# Designing a minibinder for molybdopterin synthase

The target is the catalytic subunit of molybdopterin synthase from a Phycisphaerae bacterium.

Target sequence: MTIEPVIDVGLERRPVMLLTRAHSAGAGAECSFLGITRPEEHPEHGELICLEYEAHEPMAQQELRSIAEFAAERWSLLSVRLHHALGRVPVGQASVVIQVHSRHRAESFEACRWLIDELKSRVPIWKQECWERSSSWKSGVPLQTTPDSTDCQT

Starting binder: MDKDLYEEVRDFIELVISMVGEEDDDDFFRRVEAAAEAGDREAARDVAFDVFDKYFEKLDPDERREVVKGLRDIMYDNKF

This is the structural model for those sequences.
Amino acid sequence: MTIEPVIDVGLERRPVMLLTRAHSAGAGAECSFLGITRPEEHPEHGELICLEYEAHEPMAQQELRSIAEFAAERWSLLSVRLHHALGRVPVGQASVVIQVHSRHRAESFEACRWLIDELKSRVPIWKQECWERSSSWKSGVPLQTTPDSTDCQT
Amino acid sequence: MDKDLYEEVRDFIELVISMVGEEDDDDFFRRVEAAAEAGDREAARDVAFDVFDKYFEKLDPDERREVVKGLRDIMYDNKF
């Protein structure tokens, strides 16, 4: 017996986080994924400060819904939550969250894995790297000690 | 160094147009040429965005994957 799946997709203007309450009646499994900004160091640019995400928002929303609906049908999921951050996501914070609920664990694992791969390949979201010392930092606030740099050409 | 931004945008236009099977005279190529002459990288990215906006819904899922990758590469200008 299948109730229509709860599908919750969105773009957030802040880092994303796991939803702490399971809602789906009959769920025997939840699988979740967080895409977290890793620390990185560059010899010339210093430390990574954040990733800044932008999107073609109408099509990103549509594609998020499309892959969520497909996964819910294919794996008979009880719920699917897909959210992606826009704007700045500092090191250590999450840019993408996936939470799926299913009756049994296999469907949750399979769907969660498939969803992140599809999101990364199909959803028109892109990022800029924001470093301590970046000549290509167009919209960020540079570090106190970094002079205002113009974009590099050729 | 790889292709410059303007050549990437031109290749992107050709890719998308070939996928949709339309004969294109929407000035996209001329706009990229003008952006290149002016050294205006943002204008070139605007062309890629407009091409995406116009045609993306006409593409099948596999074509959409390829086009999304192309757009990301164009918009991600800070890559080492």

All structures and binding outcomes here are computed predictions, not measurements.

## Helix 3 and the surface around target H56

Round 1 makes the binder edits E57→R + F80→Q. With these in place, predicted binding is about the same as for the starting design, which is kept. In helix 3, R57 lies against target M59 as E57 does, so that contact appears indifferent to charge. At the binder's tip, Q80 gives up the contact F80 makes with target H45, and the pose shifts.

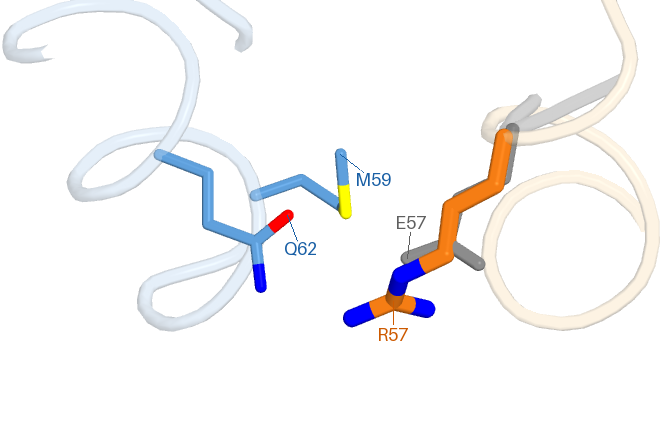
E57→R near target M59 and Q62, with the old side chain gray, the new one orange and target residues blue. Dashes in these pictures mark polar contacts in a single prediction; only those that persist from model to model count as bonds in the text.

Round 2 tries D53→A, and the variant is predicted to bind much less strongly. Binder D53, in helix 3, rests against target H56 and hydrogen-bonds to it. Alanine barely reaches the histidine and has no side-chain oxygen, and the pose moves. The carboxylate probably helps position the helix.

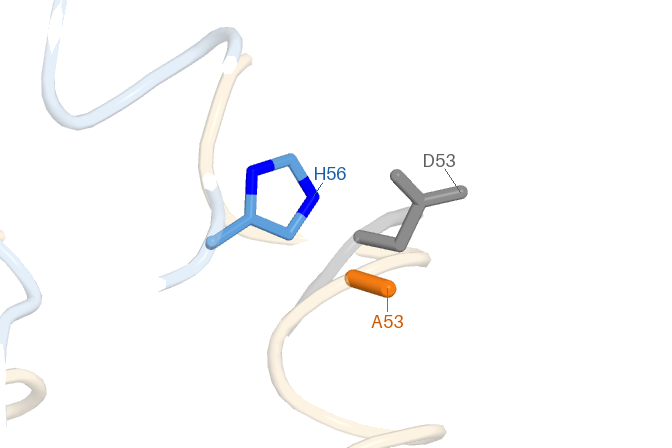
D53→A beside target H56.

For round 3, consider F49→V + F56→W, both in helix 3. Predicted affinity is lowered. F49 packs against target H56 and W126, whereas the smaller valine only grazes H56. W56 keeps the contacts with target M59 and E63, but binder E57 loses target M59 and binder R65 loses target S121. The missing ring at 49 is a plausible cause, though the edits are not separated.

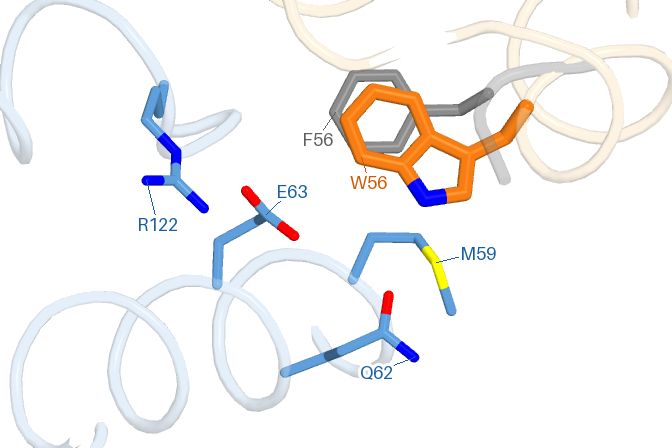
F56→W among target M59, Q62, E63 and R122.

In round 4, the prediction is that F49→Y + D77→G likely enhances binding. Tyrosine preserves the aromatic packing against target H56 and W126. In the binder's C-terminal strand, D77 scarcely touches target Q128, while G77 hydrogen-bonds through its backbone to Q128 and to the backbone of target E129. Glycine may let the strands pair more closely, but neither edit can be credited alone. Although binder R65 loses its packing on target S121, this becomes the best design so far.

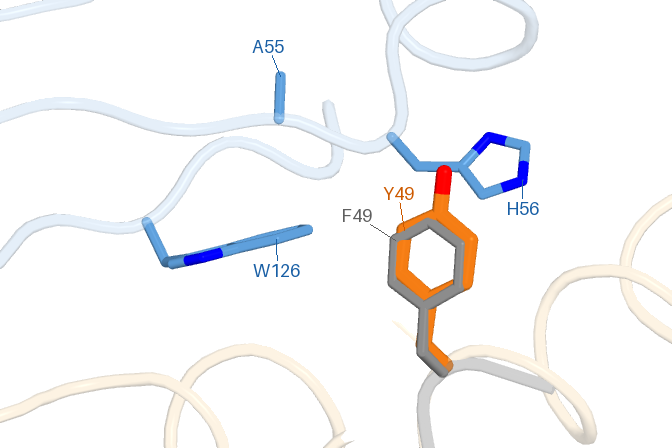
F49→Y beside target A55, H56 and W126.

## Helix 4 and the loop beyond it

Round 5, R72→P + F80→Y, is predicted to destabilize the complex severely. In helix 4, binder R72 hydrogen-bonds to the backbone of target K120 and V123 and packs against K120, I125 and W126. Binder F80 touches target H45 and W131. The variant has no reliable pose, so its contacts are unknown. Proline cannot supply arginine's hydrogen bonds and tends to break helices, making it the likelier cause.

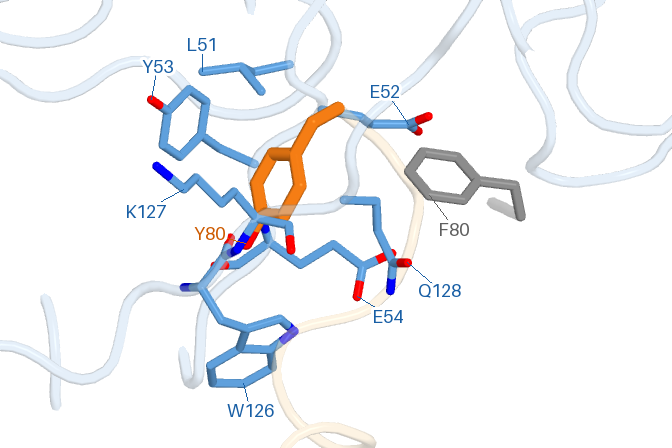
F80→Y, with the variant laid onto the earlier pose, near target residues including E52, W126 and Q128.

Round 6 brings Y76→I, probably a looser binder than the best design so far. Binder Y76, in the loop after helix 4, lies against target K127 and E129 and hydrogen-bonds to E129. Isoleucine loses these contacts and touches target W126 instead, in a shifted pose.

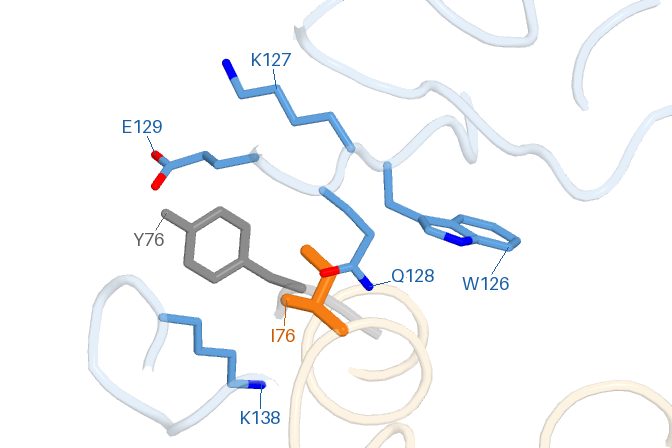
Y76→I near target W126, K127, Q128, E129 and K138.

With Y76→L in place in round 7, predicted binding is also weaker. Leucine keeps target K127 but not E129, the pose shifts, and binder M75 loses its backbone hydrogen bond to target Q128. Both replacements suggest that hydrophobic bulk is insufficient here: tyrosine offers a ring for the lysine's aliphatic stem and a hydroxyl suited to the glutamate.

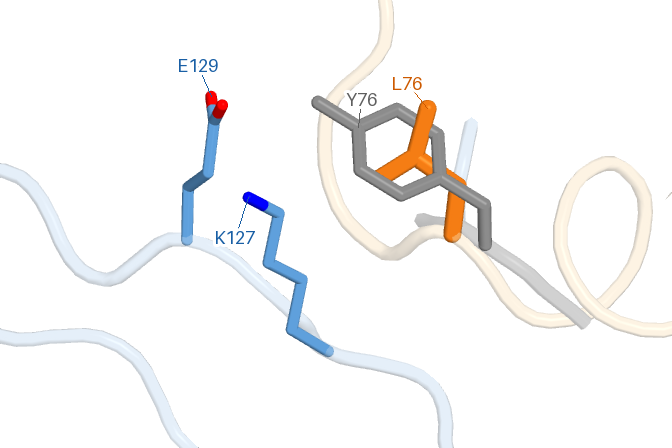
Y76→L beside target K127 and E129.

## Helix 3, the strand and the chain ends

In round 8, the R45→K variant seems, by prediction, to bind more strongly, and it becomes the best design so far. Neither side chain at this helix 3 position steadily touches the target. The gains appear in the binder's strand, where N78 now packs against and hydrogen-bonds to target W131, and K79 forms a salt bridge with target E52. The contacts do not explain how so distant an edit brings this about.

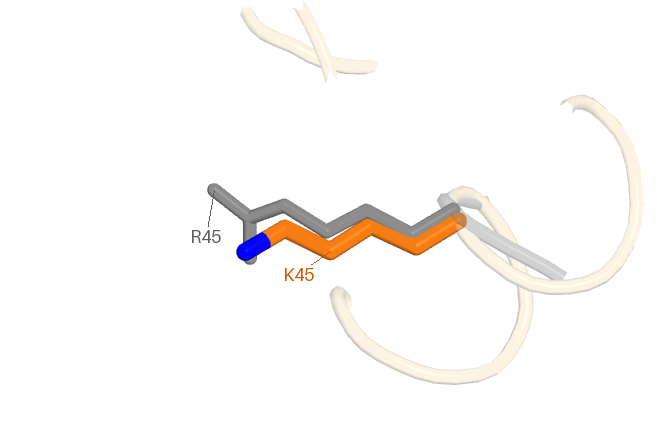
R45→K, with no target residue close enough to draw.

For round 9, consider D53→A again, now alongside binder K45, Y49 and G77. Predicted affinity is sharply lowered. The hydrogen bond to target H56 disappears as before. Binder R72 also loses its hydrogen bond to the backbone of target L119 and its packing on K120, and binder G77 unpairs from target E129. The added strand contacts evidently cannot compensate for the aspartate.

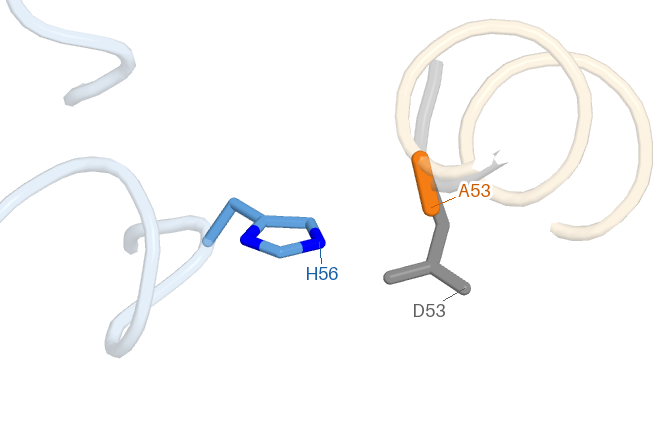
D53→A beside target H56.

The prediction for round 10 is that F56→Y + K79→R likely diminishes binding. Y56 keeps its packing on target M59 and E63 and adds a hydrogen bond to E63. Binder K79, however, does more than bridge to target E52: it packs against Q128 and C130 and pairs with the backbone of E129 and W131. R79 holds none of these contacts, and binder G77 and N78 lose their links to target E129 and W131, respectively. The loosened strand probably outweighs the new bond, though neither edit is tested alone.

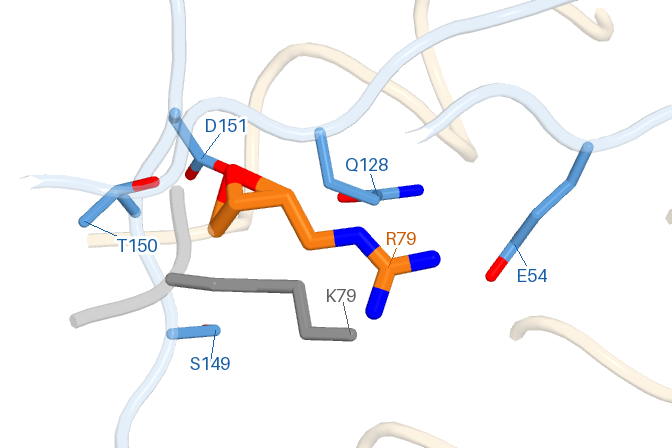
K79→R, with the old binder laid onto the new pose, near target E54, Q128, S149, T150 and D151.

Round 11, D4→T, leaves the predicted stability of the complex essentially unchanged, and D4 stays. Neither residue in this N-terminal loop has a steady target contact. Binder K79 picks up a contact with target D151, to no evident benefit.

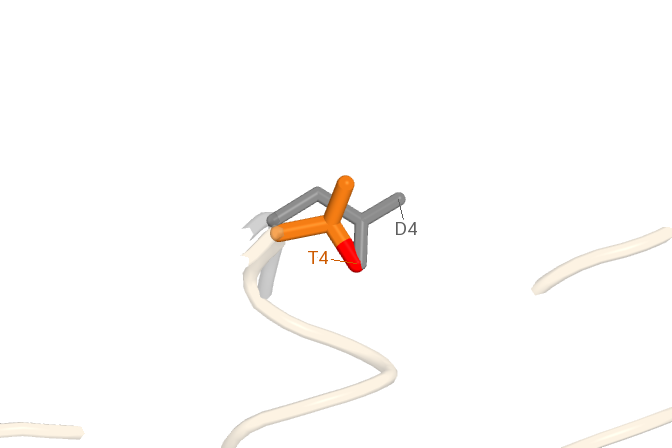
D4→T, with no target residue close enough to draw.

Round 12 brings Y49→V, probably a far looser binder than the best design so far. As in round 3, valine loses target W126 and hardly reaches H56, but here the edit stands alone. Phenylalanine and tyrosine both span these target rings, which suggests that the position needs a large, flat side chain.

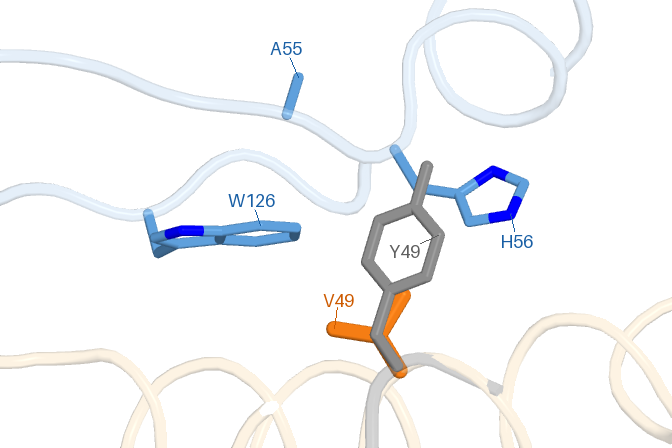
Y49→V beside target A55, H56 and W126.

## The strand along target Q128 to W131

With G77→L in place in round 13, predicted binding is much weaker. Glycine's backbone bonds to target Q128 and E129 vanish, and leucine finds no steady partner. Binder N78 also parts from target W131, and binder R72 from target W126.

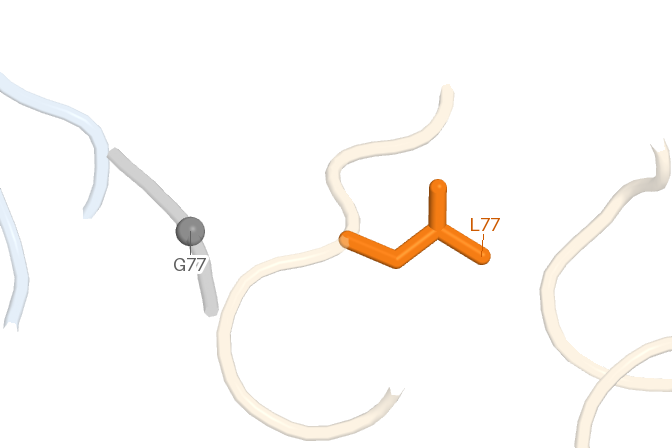
G77→L, with the old binder laid onto the new pose and no target residue close enough to draw.

In round 14, the G77→E variant appears to bind less strongly, though the predicted loss is smaller than with leucine. Glutamate only brushes target Q128, much like the original aspartate. Binder N78 loses target W131 and the salt bridge from binder K79 to target E52 breaks, while binder F80 gains a contact with target H42. Of the residues tried at 77, only glycine makes the backbone bonds, perhaps because it adopts angles that side chains hinder.

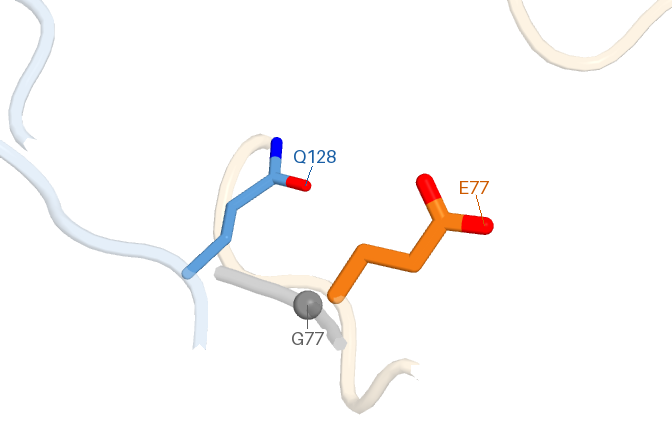
G77→E beside target Q128.

## Around target E63 and E52

For round 15, consider F56→Y + R64→F. Predicted affinity is greatly lowered. Binder F56 packs against target M59 and E63, and binder R64, in helix 4, forms a salt bridge with E63. No dependable pose emerges for the variant. Since Y56 keeps its contacts in round 10, replacing the charged arginine with a nonpolar ring is the likelier cause, although this remains an inference.

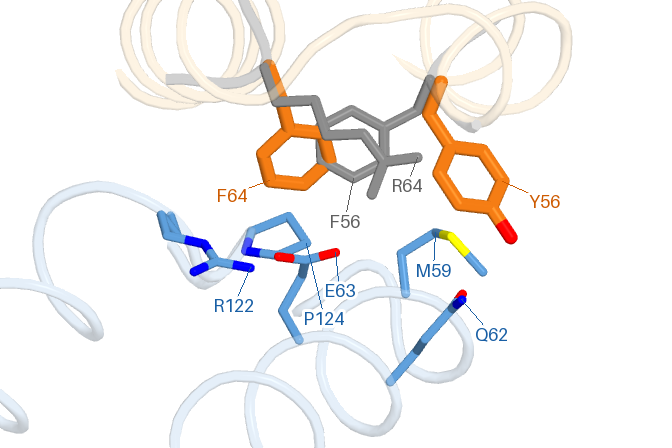
F56→Y + R64→F, with the variant laid onto the earlier pose, near target M59, Q62, E63, R122 and P124.

In round 16, the prediction is that K79→W likely diminishes binding by a wide margin. Tryptophan cannot replace the salt bridge to target E52 and makes no steady contact. The pose shifts, and binder G77 and N78 lose their hydrogen bonds to the target, although binder Y76 gains packing on target Q128. Since arginine also loses the contacts here, lysine's slender shape may matter along with its charge.

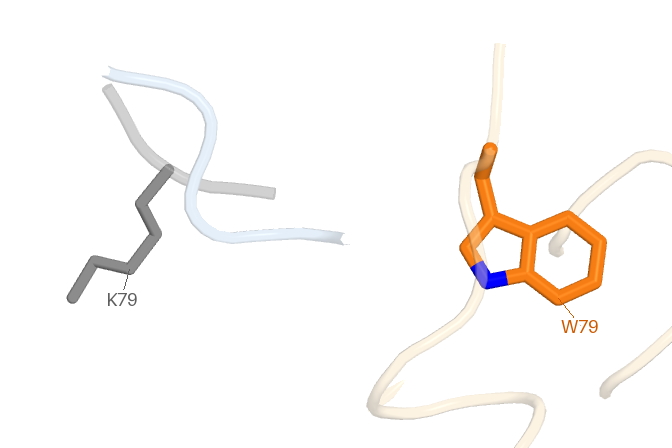
K79→W, with the old binder laid onto the new pose and no target residue close enough to draw.

## What the target wants from a binder

The best design overall comes from round 8 and carries R45→K + F49→Y + D77→G. Its interface is confidently modelled, and it is predicted to bind more strongly than the start.

Final binder: MDKDLYEEVRDFIELVISMVGEEDDDDFFRRVEAAAEAGDREAAKDVAYDVFDKYFEKLDPDERREVVKGLRDIMYGNKF

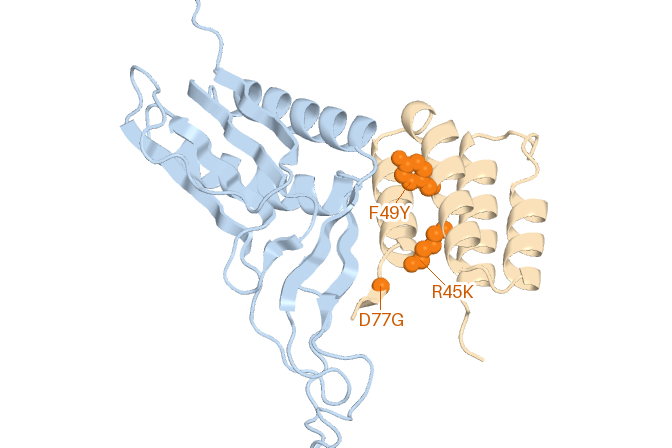
The final complex, with the target pale blue, the binder pale orange and side chains that differ from the start as orange spheres.

On binder helix 3, the predictions favor an aromatic ring at 49 against target H56 and W126, and aspartate at 53 to hydrogen-bond to H56. Binder F52 and F56 cover target M59. On helix 4, they favor keeping R64 opposite target E63 and R72 against the target backbone from L119 to I125, although both are changed only in paired edits. Binder R65 bridges to target E118, and binder V68, L71 and M75 pack against target P124 or W126, but these positions are untested.

Beyond the helix, the predictions favor Y76 against target K127 and E129, then a strand that pairs with target Q128 to W131: glycine at 77, N78 against W131, and lysine at 79 reaching target E52. Binder K45 is favored without an evident direct contact. They disfavor small side chains at binder 49 and 53, aliphatic ones at 76, leucine or glutamate at 77, bulkier replacements at 79, and probably proline within helix 4.